# Designing a minibinder against a CopG family regulator

A tryptophan sits in the middle of the binding site on this target, a bacterial CopG family transcriptional regulator. Its indole ring offers a broad nonpolar face and a hydrogen bond donor, and the helix carrying it mixes leucines with polar and charged side chains.

Target sequence: MDQQITLTLSEAALQRASNLAGVVSRPIEKILADALEYALPDIGSEVLPAVATLSNDEVVALAQARMNAKEDAQLSELLERQQAGALTNGDRATLNNLFQAYLRLWLRQSEALAEAVKRGLRESLSSVA

Starting minibinder, 71 residues: SGILEQIGAVLARYIAEGEISQEQAREIAEYLFRENLPAILSVEELFSPETKRVFRRVLGEDFDPEEARRR

The predicted pose of the binder on its target:
Amino acid sequence: MDQQITLTLSEAALQRASNLAGVVSRPIEKILADALEYALPDIGSEVLPAVATLSNDEVVALAQARMNAKEDAQLSELLERQQAGALTNGDRATLNNLFQAYLRLWLRQSEALAEAVKRGLRESLSSVA
Amino acid sequence: SGILEQIGAVLARYIAEGEISQEQAREIAEYLFRENLPAILSVEELFSPETKRVFRRVLGEDFDPEEARRR
């Protein structure tokens, strides 16, 4: 169930949100809501450090991160079960968690790629694993 | 999904702050679509009209995620 709250933002936070809203042509409130959902992990999760604080080696490694083989195989099997109409309720929850983990990895990788280019590490990124 | 829009927003932020060029952002996007696409996900799920619109708004109207994946 969606609820509404009122927030007071710093001038810097409002300016950053406004700039993004202009670039992507989206309402500022949707930009803020998406940012909060991304930044607020589930209880028990650790907040990931900003890519700007990582070493060059860590940035390059993160830019090349892939879902591990075990998770990839599990995701593949669950998608096959979904196509076959054989997905249980427990499978459905597991599939959703794995898919969200994959999408978060992709977002994190995009942050690392942009940071690597900013730092001039582009030649390291062309090295394919 | 909201995460795909957030990826576009990351690139837009770096461009807007002058930290990377739009051309560099296009290279990043091409790498993302080529190197990180899960083998099992349907191309159509990731290259929906919505996904294309998000990335074209940031990277230019001639950007094609499907062409980037093939490279």

The tryptophan is target W106. In the starting design, binder L4 and I7 approach it from helix 1, L32 and F33 from helix 2, and N36 from the following loop. That loop also reaches target L75, L79, F99 and Y102, while binder Y14, I20 and I28 cover the target from A114 to K118.

All structures and binding changes here are computational predictions, unconfirmed by measurement. Substitutions always refer to the binder. Each design is built from and compared with the current lead, initially the starting design.

## I3V + Y14F + E35Y + I40A

I3V + Y14F + E35Y + I40A is predicted to weaken binding greatly. No reliable complex emerges, so only the old contacts can guide us. Binder Y14 lies against target A114, E115 and K118 and hydrogen bonds to E115, and phenylalanine lacks the hydroxyl for such a bond. I3V and I40A shorten side chains that touch target leucines, while binder E35 has little contact to lose. Any of these losses could contribute, and the starting design stays.

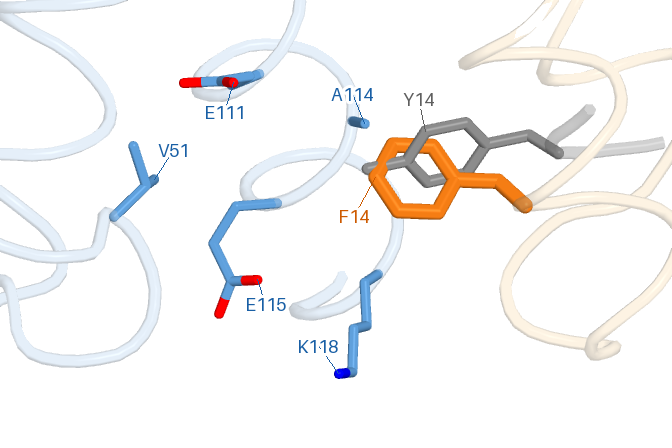
Y14F near target E111, A114, E115 and K118, with the old side chain in gray, the new one in orange and target residues in blue. Only one of the repeated predictions is pictured each time, with dashes for its possible hydrogen bonds; a bond that most other predictions lack is treated as absent in the text.

## F33I

On its own, F33I is predicted to be strongly deleterious and is not kept. Binder F33 rests against target W106, whereas the variant cannot be placed with confidence. A plausible inference is that, in this sequence background, a smaller branched side chain cannot stand in for the contact between aromatic rings.

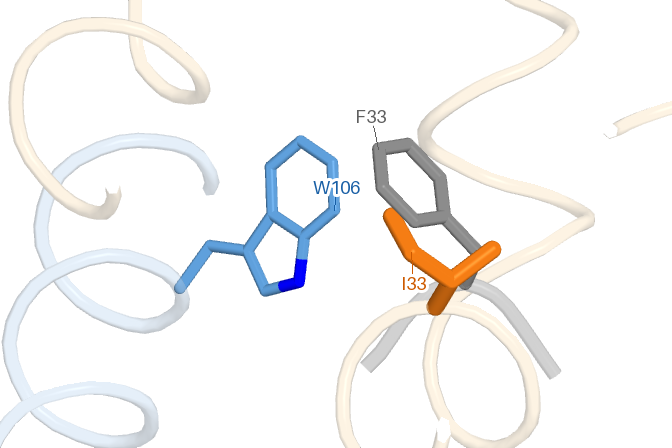
F33I beside target W106, with the variant laid onto the earlier design's pose.

## I3L

I3L is predicted to weaken binding sharply. Binder I3 nestles against target L103 and L107, and with leucine there is no dependable binding mode. The two amino acids are isomers of similar hydrophobicity, so the result suggests that the position of the branch matters here. The starting design remains the current lead.

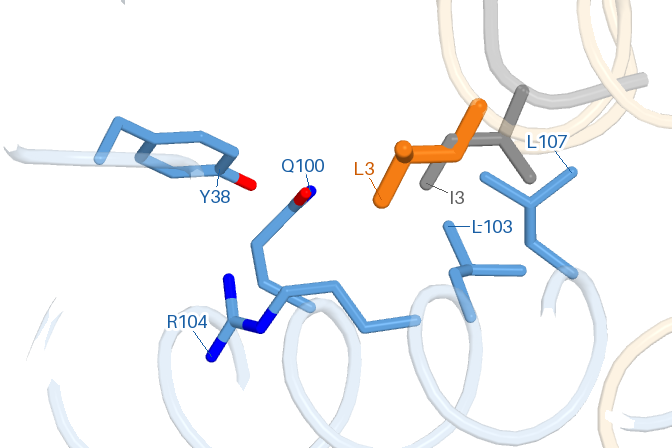
I3L with target Y38, Q100, L103, R104 and L107.

## L32Q

L32Q is predicted to strengthen binding. Binder L32 makes nonpolar contact with target W106, Q109, S110 and L113. Glutamine still fits against target W106, S110 and L113, and it adds hydrogen bonds to W106, Q109 and S110.

An amide can both donate and accept hydrogen bonds, so it probably satisfies polar groups that leucine merely covers. Elsewhere, binder L46 gains contact with target F99, and binder N36 loses contact with target W106. This design becomes the current lead.

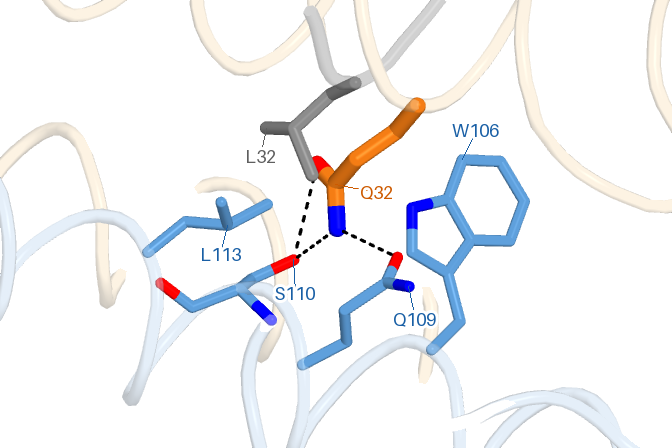
L32Q among target W106, Q109, S110 and L113.

## I28A

A large loss of binding is predicted for I28A, which is discarded. Binder I28 extends from helix 2 to a nonpolar patch formed by target L113, A114 and V117. The variant has no trustworthy placement, but alanine's methyl group would presumably leave much of that patch uncovered.

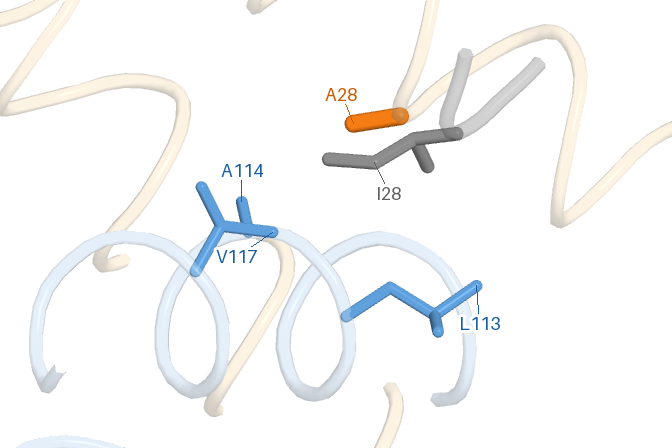
I28A facing target L113, A114 and V117, with the variant overlaid on the earlier design's pose.

## Q6K + Q32L + N36L + I40G

Together, Q6K + Q32L + N36L + I40G are predicted to be strongly deleterious, and the new contacts are uncertain. Leucine side chains cannot reproduce the hydrogen bonds of binder Q32, or that of binder N36 to target Y102. Q6K brings a charge to a position touching target Y38 and L107, and I40G removes a side chain from target L75 and Y102. These effects cannot be separated, and the current lead stands.

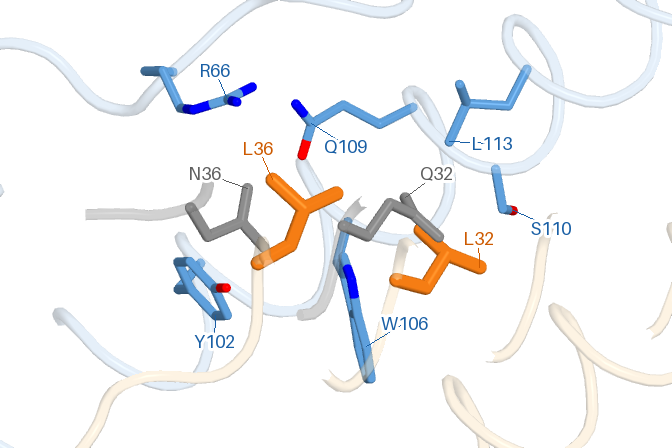
Q32L and N36L with target R66, Y102, W106, Q109, S110 and L113.

## A16Q + I20E + E35V + L46I

A16Q + I20E + E35V + L46I is predicted to weaken binding severely and is set aside. It yields no convincing complex. In the current lead, binder I20 touches target V117 and K118, binder L46 meets target F99, and binder E35 has a backbone hydrogen bond to target R66. Binder A16 is peripheral. Placing a carboxylate against a valine could be costly, as could reshaping residue 46, but neither is tested alone.

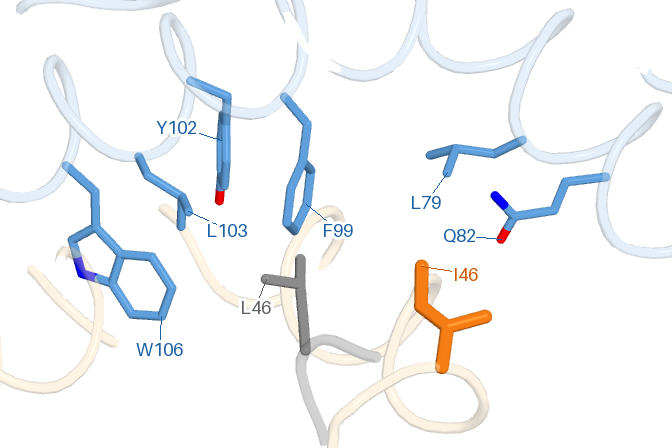
L46I near target L79, F99, Y102 and W106, with the variant laid onto the earlier design's pose.

## V10Y + A16Q + Q32I + L37N

The prediction for V10Y + A16Q + Q32I + L37N is much weaker binding. Without a reliable structure, the explanations are tentative. Q32I removes the amide that bonds to target W106, Q109 and S110. V10Y puts a bulky ring where valine meets target E111, and L37N changes the side chain lying against target D72. None of the substitutions is carried forward.

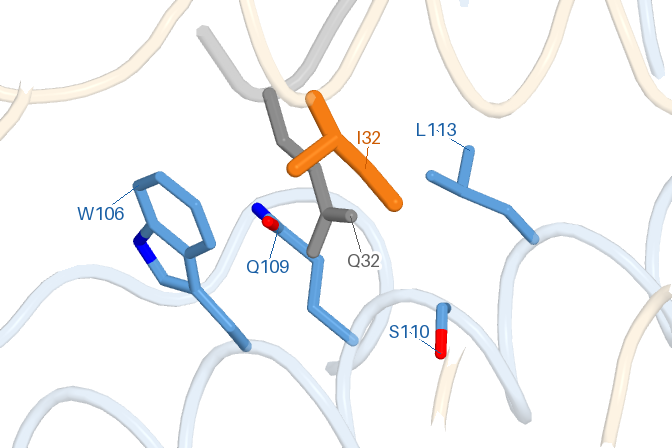
Q32I with target W106, Q109, S110 and L113.

## I7M + E17A + I20V + Q24Y

I7M + E17A + I20V + Q24Y is predicted to be highly deleterious, leaving the current lead in place. Binder I7 sits against target W106 and L107, binder I20 and Q24 both touch target V117, and binder E17 only grazes target R16. The variant's position is unresolved. A more flexible residue beside the tryptophan, or altered bulk around the valine, may spoil the fit.

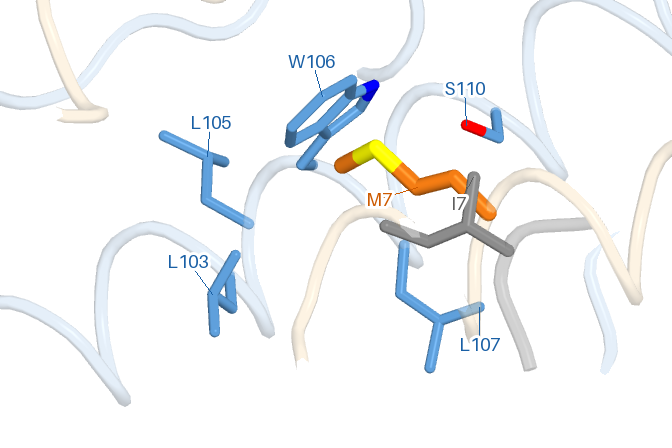
I7M near target L103, W106, L107 and S110, with the variant superimposed on the earlier design's pose.

## E19A + F33I + I40G + E45R

E19A + F33I + I40G + E45R is predicted to be beneficial and becomes the current lead. Binder R45 hydrogen bonds to target Q82, which glutamate hardly reached. Binder A19 still touches target K118 but gives up the salt bridge, and binder I33 keeps contact with target W106.

I40G drops that residue's contacts with target L75 and Y102, yet binder P38 now meets target L75 and the backbone of binder A39 bonds to target S76. Glycine may let the loop settle differently. Farther away, binder R13 gains a salt bridge to target E111, while binder I28 and V43 lose target V117 and L79, respectively.

Notice that F33I, predicted to be very harmful alone in the starting design, is accommodated here. Its effect appears to depend on the surrounding sequence.

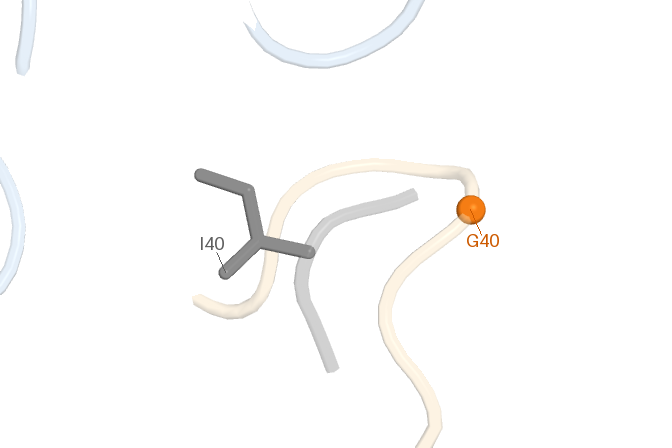
I40G with the old binder laid onto the new pose and no target residue close enough to draw.

## I3L + E17H + I33T + L41P

I3L + E17H + I33T + L41P is predicted to weaken binding greatly and is dropped. The binder shifts on the target. Its L3 keeps target L103 but loses L107, its T33 no longer holds target W106, and its P41 keeps target L79 but loses F99. Binder H17 has no stable partner.

Although binder I28 regains target V117, other contacts vanish, including the salt bridge from binder R13 to target E111. Thinner nonpolar contact in several places is a likely cause.

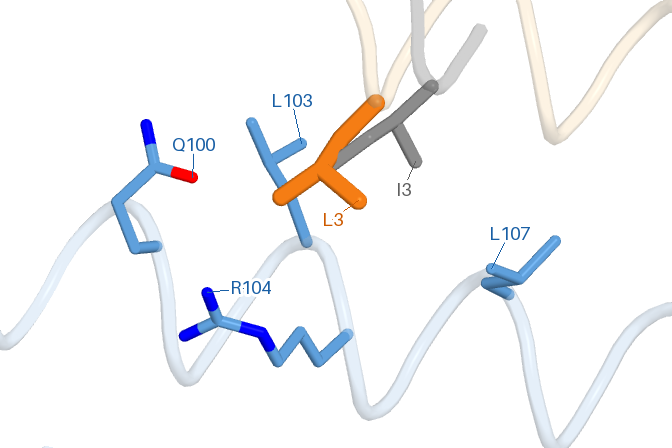
I3L beside target Q100, L103, R104 and L107.

## I3F + Q24M + Y31L + Q32M

For I3F + Q24M + Y31L + Q32M, the predicted effect is strongly deleterious, with no credible bound arrangement. Leucine cannot supply binder Y31's hydrogen bond to target R66, and methionine resembles binder Q32 in length but lacks its amide. Phenylalanine may also crowd target L103 and L107, while Q24M alters a neighbor of target V117. The current lead is unchanged.

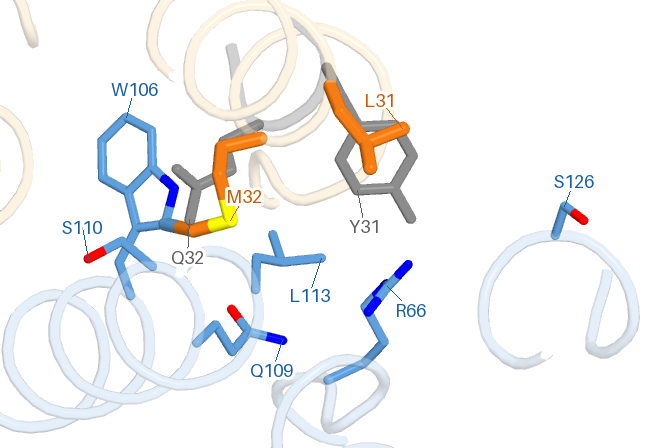
Q32M and Y31L with target R66, W106, Q109, S110 and L113.

## L4M + G8A + E17A + L41M

Stronger binding is predicted for L4M + G8A + E17A + L41M, making it the current lead. Binder M41 retains leucine's contacts with target L79 and F99 and adds Y102, perhaps because an unbranched chain adapts well to aromatic neighbors. Binder N36 gains a backbone hydrogen bond to target Y102, and binder R45 now lies along target L79.

Meanwhile, binder residues 4 and 47 lose contact with target W106. Binder A8 and A17 have no lasting target contact, although alanine in place of glycine may stabilize helix 1. The credit belongs to the combination.

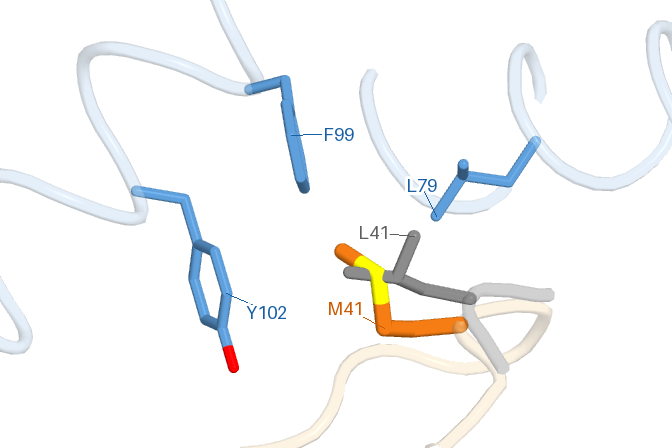
L41M among target L79, F99 and Y102.

## G2S + A19E + Q32L + G40K

G2S + A19E + Q32L + G40K is predicted to be roughly neutral and is not adopted. Binder L32 occupies the glutamine's site without its hydrogen bonds, and binder A39 loses its bond to target S76. In exchange, binder E19 and K40 form salt bridges with target K118 and E80, respectively, and binder N36 engages target W106. Binder S2 only brushes the target. Gains may offset losses, so glutamine at position 32 appears dispensable in some settings.

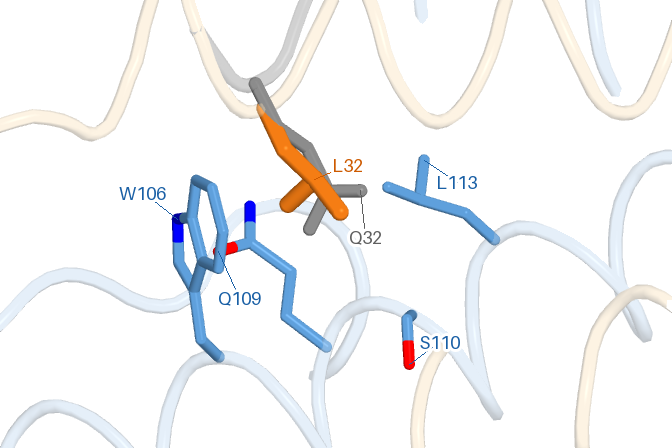
Q32L facing target W106, Q109, S110 and L113.

## I3V + Q32L + A39E + M41P

I3V + Q32L + A39E + M41P is predicted to weaken binding. Binder V3 preserves contact with target L103 and L107, but binder L32 again lacks hydrogen bonds. In the binder loop, E39 loses the backbone bond to target S76, and proline at 41 lets go of target L79, F99 and Y102. New contacts, including a salt bridge from binder E35 to target R66, apparently do not compensate. The current lead is retained.

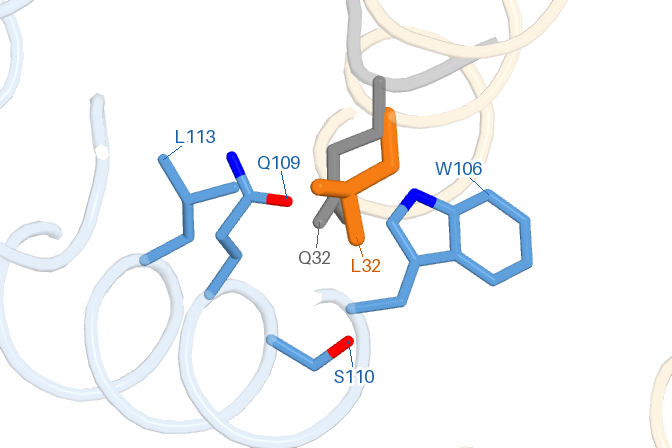
Q32L surrounded by target W106, Q109, S110 and L113.

## E5S + Y31F + A39S + R45N

Binding is predicted to stay about the same with E5S + Y31F + A39S + R45N. Binder F31 keeps target L113 but loses the hydrogen bond to R66, and the shorter binder N45 no longer bonds to target Q82. Conversely, binder S39 bonds to target D72 and S76 through both side chain and backbone, and binder G40 adds a backbone bond to target S76. Position 5 has little contact either way. This looks like an even trade, and the current lead stays.

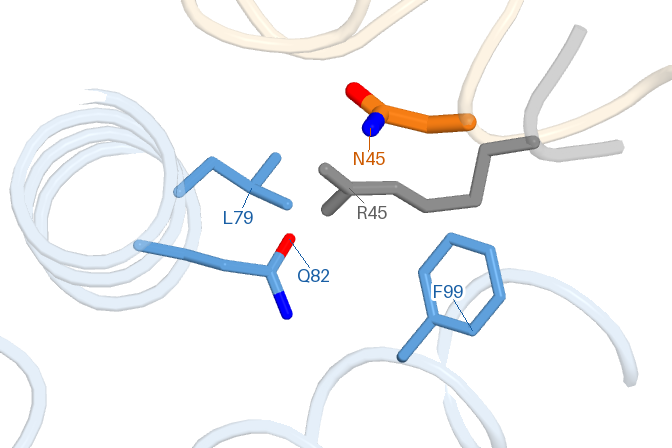
R45N near target L79, Q82 and F99.

## Y14Q + Q32I + A39G + L46F

Y14Q + Q32I + A39G + L46F is predicted to be strongly deleterious and is not kept. Its interface cannot be modelled reliably. The substitutions remove the ring covering target A114, E115 and K118, take away the amide at position 32, may loosen the binder loop, and enlarge a side chain touching target F99 and W106. Which matters most is unknown.

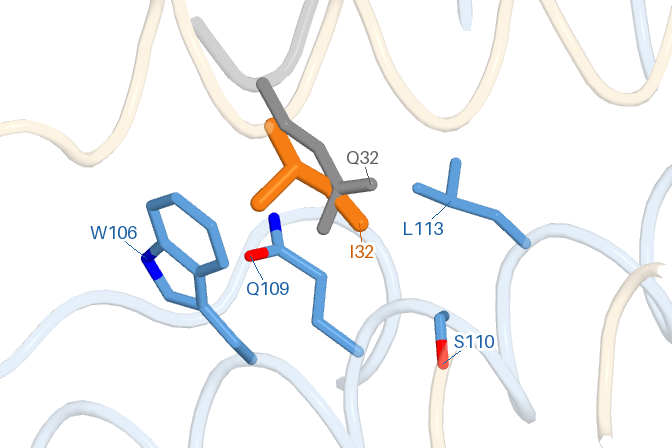
Q32I beside target W106, Q109, S110 and L113.

## The resulting design

The best design overall carries L4M + G8A + E17A + E19A + L32Q + F33I + I40G + L41M + E45R. It is predicted to bind far more strongly than the starting design, and its interface is modelled with confidence.

Final sequence: SGIMEQIAAVLARYIAAGAISQEQAREIAEYQIRENLPAGMSVERLFSPETKRVFRRVLGEDFDPEEARRR

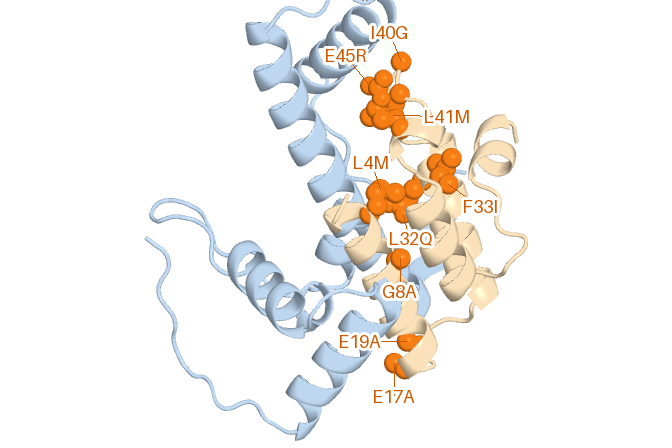
The whole final complex, with the target in pale blue, the binder in pale orange and side chains that differ from the start as orange spheres.

## What this target wants from a binder

The predictions favor nonpolar cover along the target helix bearing W106. Binder I3 and I7 serve the stretch from target L103 to L107, binder I33, L37 and L46 surround the tryptophan, and binder I28 covers target L113 and A114. Within that surface, they favor glutamine at binder position 32, bonding to target W106, Q109 and S110. Leucine there breaks even only alongside other changes.

Toward one end, the favored design keeps binder Y14 bonded to target E115 and binder E27 paired with target R122. At the other, it places a flexible hydrophobic residue at binder position 41 against target L79, F99 and Y102. Polar contacts from binder positions 19, 31, 39 and 45 appear open to trade.

The clearest things to avoid are leucine at binder position 3 and alanine at 28, while isoleucine at 33 is tolerated only in company with other substitutions. With less certainty, because the evidence comes from combinations, the predictions also disfavor proline at 41, isoleucine or methionine at 32, and replacing the tyrosine at 14.